# Fitting an antibody to a PilT domain protein

An asparagine at the end of a helix marks this site, with hydrophobic side chains before it and a short loop just after. It belongs to the target, a putative PilT protein domain-containing protein from Candidatus Nitrososphaera gargensis. None of the binders here was made or assayed; structures and outcomes alike were computed.

Target sequence: MTGNKIVIDASVIAKWYNNEALTDKALLVLQSFINGRIHLCAPEHLLYEVGNSIWKNKALSTADCMQAMNDLMEMDIEFTRLDPAMASKAMKLARDLSISYYDALYIQLSIDRHMTLLSADVKLISKARGNSNAMHLKDCQEQ

Starting antibody Fv: VH: QVQLQESGAEVMKPGASVKISCKATGYTYKLYLIEWMKQRPGGGLEYIGEILFMNGYPYYNEKFKGKATFTADTSSNTAYMQLSSLTSEDSAVYYCARLTRRYVYWGQGTTLTVSS VL: DIELTQSPATLSVTPGDSVSLSCRASQSVGRMLHWYQQKSHEPPRLLIKYASTRASGIPSRFSGSGSGTDFTLSINSVETEDFGMYFCGQRKSKPKTFGGGTKLEIK

Heavy and light chain residues carry the prefixes H: and L:, and unprefixed residues are the target's. Numbering runs sequentially along each chain.

In the starting design, Asn35 formed hydrogen bonds with H:Glu50, L:Arg91 and L:Lys96. CDR-H2 covered Leu27, CDR-H1 reached the helix bearing Gln67 and Asp71, and the arginines of CDR-H3 lay beside Asp76.

## The helix from Asp24 to Asn35

The first variant, H:p.Leu99Asn, replaced a CDR-H3 leucine that only grazed Ile34. Set against the starting design, it was predicted to bind far better, and it became the best design so far. The new asparagine hydrogen-bonded to Asn35. Among other shifts, H:Arg101 gained a salt bridge with Asp76, while H:Leu31 left Trp16 and Tyr17. An amide, able to donate and accept hydrogen bonds, probably suited this polar spot better than leucine, though the wider resettling may also have contributed.

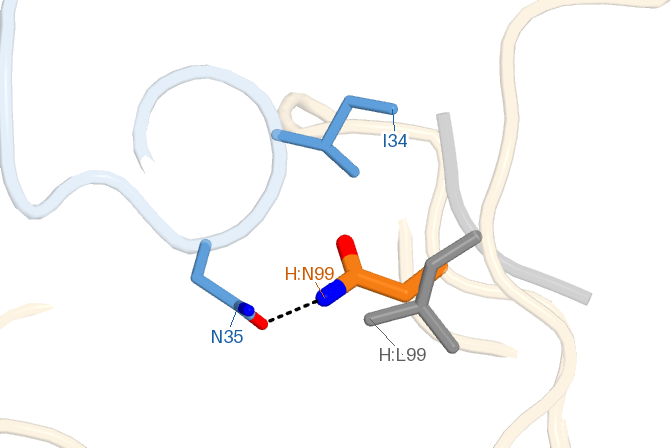
H:p.Leu99Asn beside Ile34 and Asn35, with the old side chain gray, the new one orange and target residues blue. Only one of the repeated predictions is pictured each time, with dashes for its possible hydrogen bonds; only those that persist from model to model count as bonds in the text.

Next came H:p.Glu50Asp + H:p.Leu52Lys + H:p.Arg102Glu. The glutamate had hydrogen-bonded to Gln31 and Asn35, the leucine had rested on Leu27, Leu30 and Gln31, and the arginine had paired with Asp76. Predicted binding strength was far lower than for the best design so far, and the edits were dropped. The antibody could not be placed reliably, leaving its contacts unknown. Each edit was a plausible culprit: aspartate shortened the reach, lysine brought charge to a hydrophobic patch, and glutamate set one acid against another.

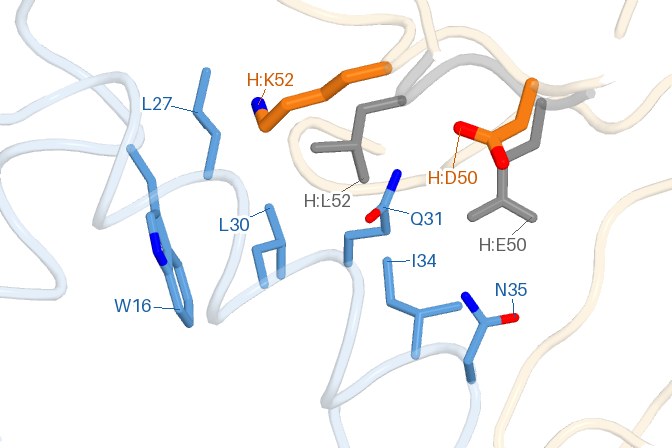
H:p.Leu52Lys + H:p.Glu50Asp overlaid on the earlier design's pose, near Leu27, Leu30, Gln31 and Asn35.

The variant H:p.Asn55His + H:p.Tyr57Phe + L:p.Lys92Tyr altered both chains. The asparagine had touched Leu27 and bonded to the Trp16 backbone, the tyrosine had covered Leu27 and Leu28, and the lysine's backbone had bonded to Arg37. In modelled binding, this variant was improved, and all three edits were carried forward. H:His55 and L:Tyr92 kept their predecessors' contacts, while H:Phe57 added packing against Asp24. A ring without a hydroxyl may have sat more comfortably on the leucines, but no single edit could be credited.

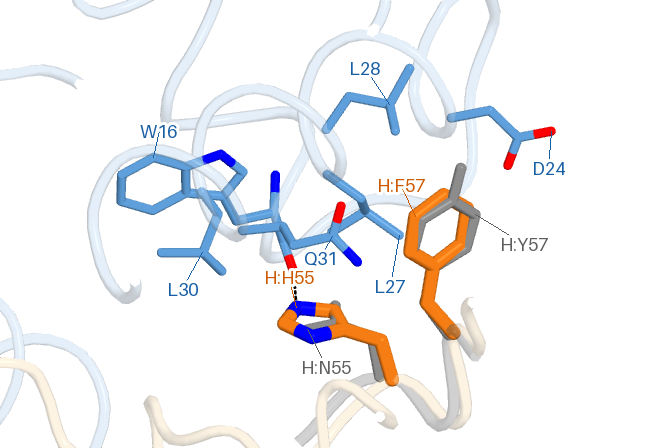
H:p.Tyr57Phe + H:p.Asn55His with Trp16, Asp24, Leu27 and Leu28.

## The acidic edge at Asp76

In H:p.Thr28Ser + H:p.Tyr32Leu + H:p.Arg102Lys, the edits fell on a threonine whose backbone bonded to Gln67, a tyrosine brushing Ile34, and the arginine paired with Asp76. Once they were introduced, the computed interaction weakened, so they were discarded. All three new residues made only marginal contact. The salt bridge from position H:102 disappeared, as did the bond from H:Asn99 to Asn35 and the packing of H:Phe57 on Asp24. This variant alone could not show which edit was responsible.

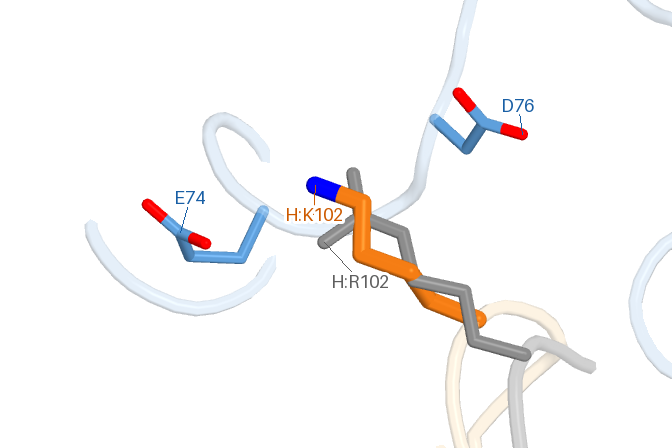
H:p.Arg102Lys, as part of the combined variant, near Glu74 and Asp76.

H:p.Arg102Lys was then tried alone, again replacing the arginine that lay against Asp76. The edit left predicted affinity about the same and was not kept. The lysine found no lasting partner on the target, so this salt bridge appeared dispensable. By inference, the preceding loss involved the CDR-H1 edits. Separating an edit from its companions is how such causes are narrowed down.

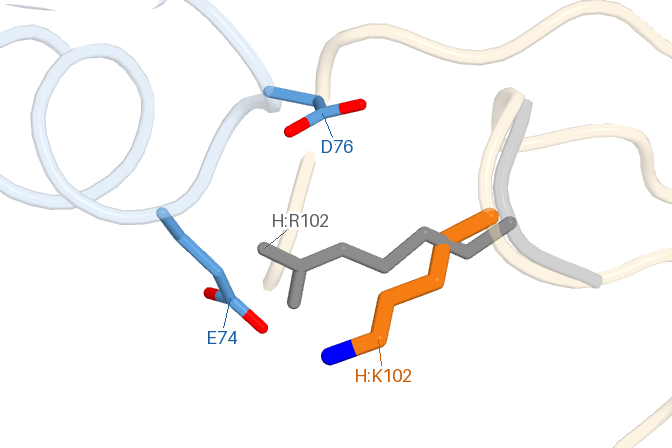
H:p.Arg102Lys on its own, near Glu74 and Asp76.

## The polar cluster of Gln31, Asn35 and Arg37

H:p.Glu50Gly removed the side chain that hydrogen-bonded to Gln31 and Asn35. Compared with the best design so far, it was predicted to be worse and was set aside. Glycine made no stable contact, and CDR-H1 shifted, with H:Tyr29 trading Asp71 and Glu74 for Leu60 and Asp64. A carboxylate long enough to reach the target's amides probably helped to position the antibody, a reading also consistent with the earlier aspartate variant.

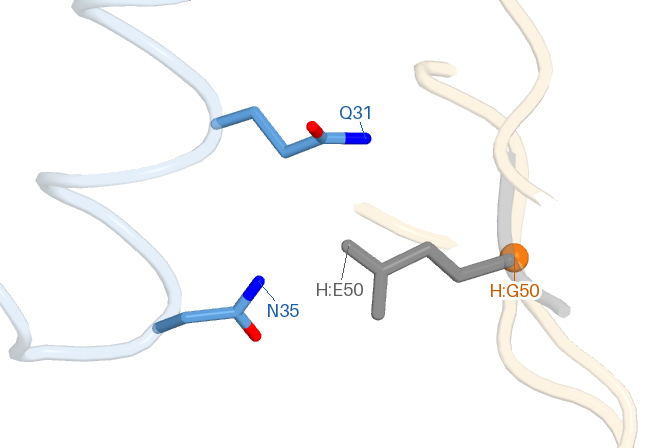
H:p.Glu50Gly facing Gln31 and Asn35.

H:p.Arg102Lys + L:p.Arg91Val + L:p.Lys94Pro changed the Asp76 partner along with CDR-L3. L:Arg91 had bonded to Arg37 through its backbone. L:Lys94 had bonded to Gln31 and paired with Glu142, while lying against the like charge of Arg37. Expected binding strength was level with the best design so far, which stayed in place. Valine preserved the backbone bond, proline met Arg37 and Gln143, and H:Lys102 touched Asp76. Relief from repulsion may have offset the lost polar contacts. H:Asn99 also exchanged its Asn35 bond for packing on Ile34, suggesting that this bond was not its whole value.

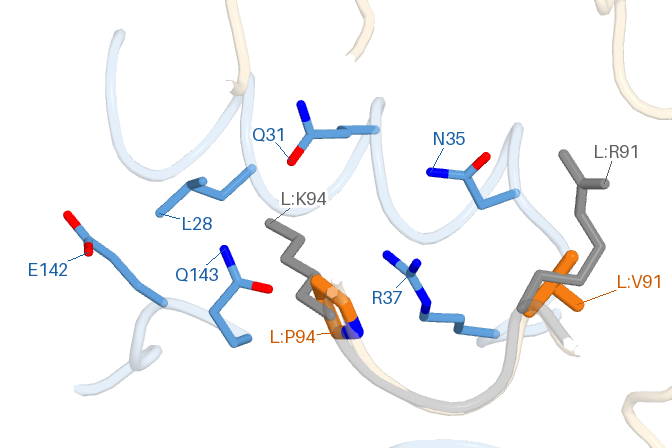
L:p.Lys94Pro + L:p.Arg91Val among Gln31, Asn35, Arg37, Glu142 and Gln143.

## The leucine patch and the CDR-H1 flank

H:p.Phe57Glu put an acid in place of the ring lying across Asp24, Leu27 and Leu28. Modelled binding was impaired, and phenylalanine stayed. The glutamate scarcely reached Leu27, and farther away H:Arg101 lost its salt bridge. The likely cost was uncovering the leucines, perhaps compounded by placing negative charge near Asp24.

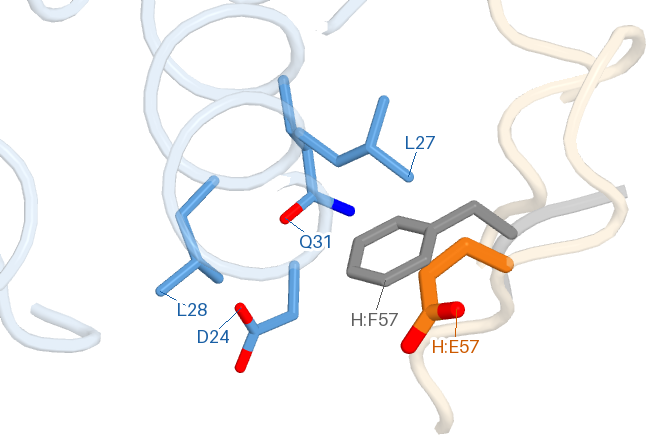
H:p.Phe57Glu over Asp24, Leu27, Leu28 and Gln31.

H:p.Tyr32Trp enlarged a CDR-H1 residue that had only skimmed Ile34. With it in place, the predicted interaction weakened, and the edit was rejected. Tryptophan touched Ile34 just as lightly, but its neighbours rearranged: H:Thr28 lost its bond to Gln67, and H:Tyr29 moved from Asp71 and Glu74 to Asp64. The tyrosine may have supported the loop's shape, which would also fit the weaker variant containing leucine here. A residue can matter while hardly meeting the target.

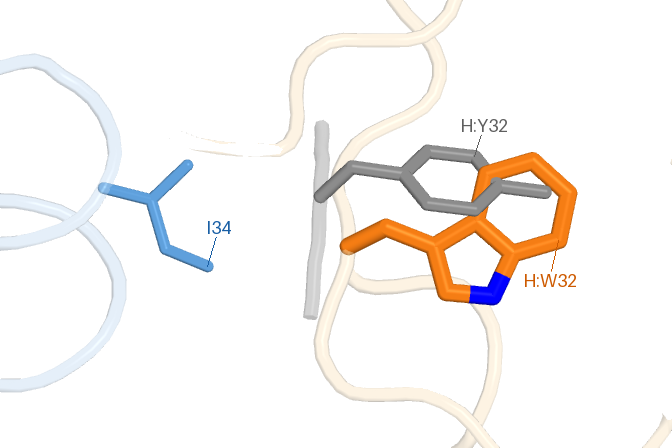
H:p.Tyr32Trp next to Ile34.

H:p.Thr28Leu replaced the threonine whose backbone bonded to Gln67. The edit spared computed affinity but brought no gain, so it was not adopted. Leucine made the same bond, presumably because a main-chain contact asks little of the side chain.

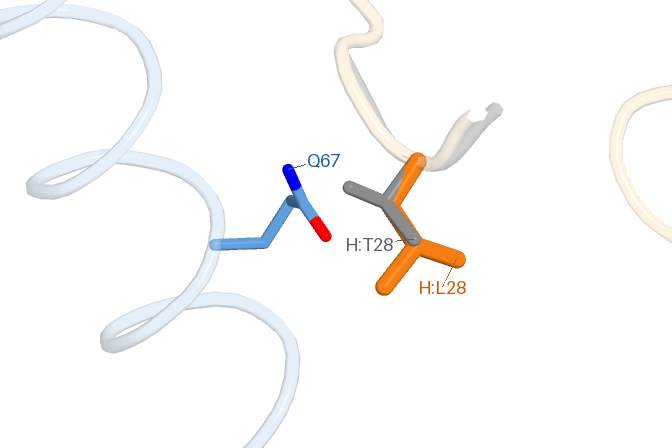
H:p.Thr28Leu next to Gln67.

H:p.Thr28Glu + H:p.Phe57Trp + L:p.Tyr92Phe varied the backbone partners of Gln67 and Arg37, together with the ring on Asp24, Leu27 and Leu28. Against the best design so far, the prediction was equivalent, and nothing was carried forward. The backbone bonds survived, and tryptophan still covered the leucines, touching Gln31 instead of Asp24. The patch seemed to accept a larger aromatic ring.

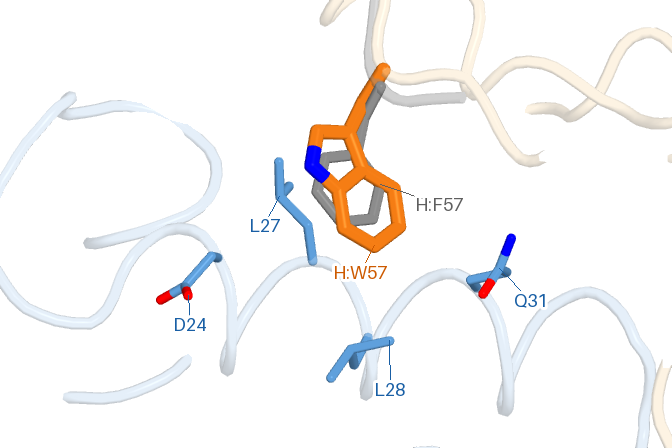
H:p.Phe57Trp over Asp24, Leu27, Leu28 and Gln31.

H:p.Phe57Leu + H:p.Asn99Thr + L:p.Tyr92Arg replaced that same ring, the asparagine bonded to Asn35, and a backbone partner of Arg37. Predicted binding strength fell below that of the best design so far, which was retained. L:Arg92 kept the backbone bond, but H:Leu57 hardly met Leu27, and H:Thr99 merely brushed Ile34 without bonding to Asn35. Either heavy chain edit could have accounted for the loss, since leucine lacks a broad flat face and threonine has less reach than asparagine.

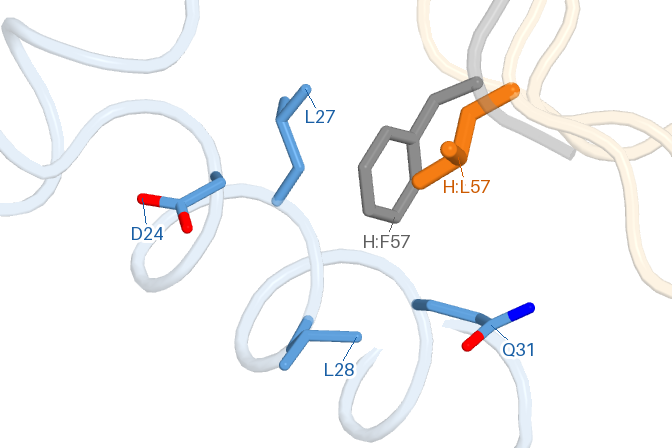
H:p.Phe57Leu over Asp24, Leu27, Leu28 and Gln31.

## Ile34 and the Gly36 loop

H:p.Thr100Ile made a CDR-H3 residue at the fringe of Ile34 more hydrophobic. Modelled binding was essentially unchanged, and threonine stayed. Isoleucine remained at the fringe, although H:Leu33 gained contact with Gln31 and H:Asn99 with Ile34. The added hydrocarbon probably buried too little surface to help.

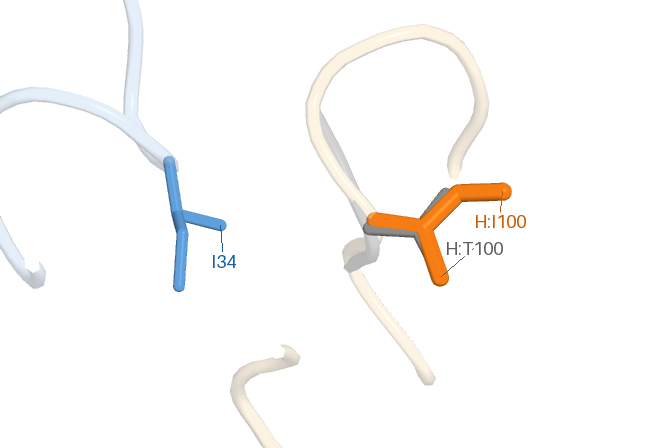
H:p.Thr100Ile next to Ile34.

H:p.Met54Phe + L:p.Met32Leu + L:p.Arg91Val replaced a methionine resting on Tyr17, another spanning Thr2, Gly36 and Arg37, and the arginine whose backbone bonded to Arg37. Once these were introduced, the predicted interaction persisted at about the same strength, and they were not kept. H:Phe54 had no consistent contact, L:Leu32 touched only Arg37, and L:Val91 held the backbone bond. The methionine contacts may have been minor, or new ones from H:Leu31 to Tyr17 and Asp71 may have compensated.

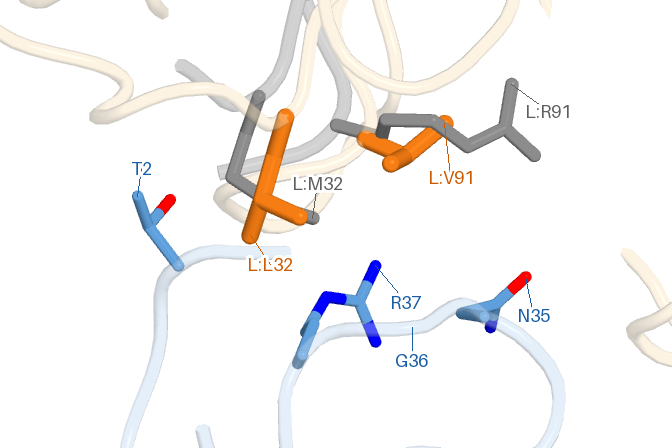
L:p.Met32Leu + L:p.Arg91Val with Thr2, Asn35, Gly36 and Arg37.

## The whole interface

The best design overall carried H:p.Asn55His + H:p.Tyr57Phe + H:p.Leu99Asn + L:p.Lys92Tyr. It was predicted to bind far better than the starting design, with a confidently modelled interface.

Final sequence: VH: QVQLQESGAEVMKPGASVKISCKATGYTYKLYLIEWMKQRPGGGLEYIGEILFMHGFPYYNEKFKGKATFTADTSSNTAYMQLSSLTSEDSAVYYCARNTRRYVYWGQGTTLTVSS VL: DIELTQSPATLSVTPGDSVSLSCRASQSVGRMLHWYQQKSHEPPRLLIKYASTRASGIPSRFSGSGSGTDFTLSINSVETEDFGMYFCGQRYSKPKTFGGGTKLEIK

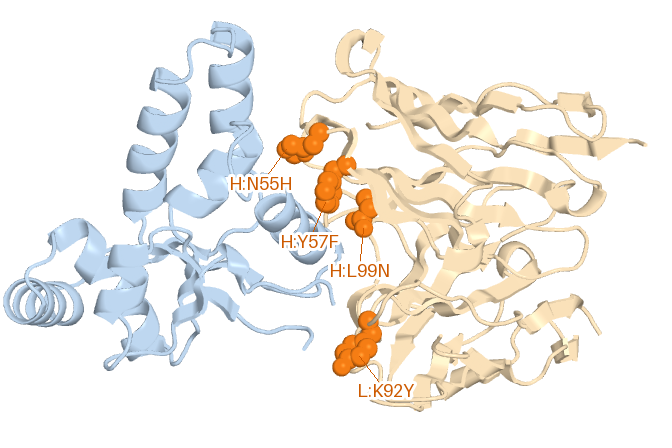
The final complex, with the target pale blue, the binder pale orange and side chains that differ from the start as orange spheres.

The predictions favor polar partners around Gln31 and Asn35, especially asparagine at H:99 and glutamate at H:50. Over Leu27 and Leu28 they favor an aromatic ring at H:57, with leucine alongside at H:52. Tyrosine at H:32 appears worth preserving, probably for loop shape. H:Arg101, which engaged Phe33, Ile38, His39 and Asp76, and L:Lys96, which bonded to Asn35, also look central, although neither was varied.

There appears to be more freedom at H:28, L:91 and L:92, which made their contacts through the backbone, and H:102 accepted either arginine or lysine. The predictions argue against removing the H:50 side chain, placing an acid at H:57 or enlarging H:32. Less certainly, because those edits came in groups, they also disfavor a shorter acid at H:50, charge at H:52, leucine at H:32 or H:57, threonine at H:99 and an acid facing Asp76.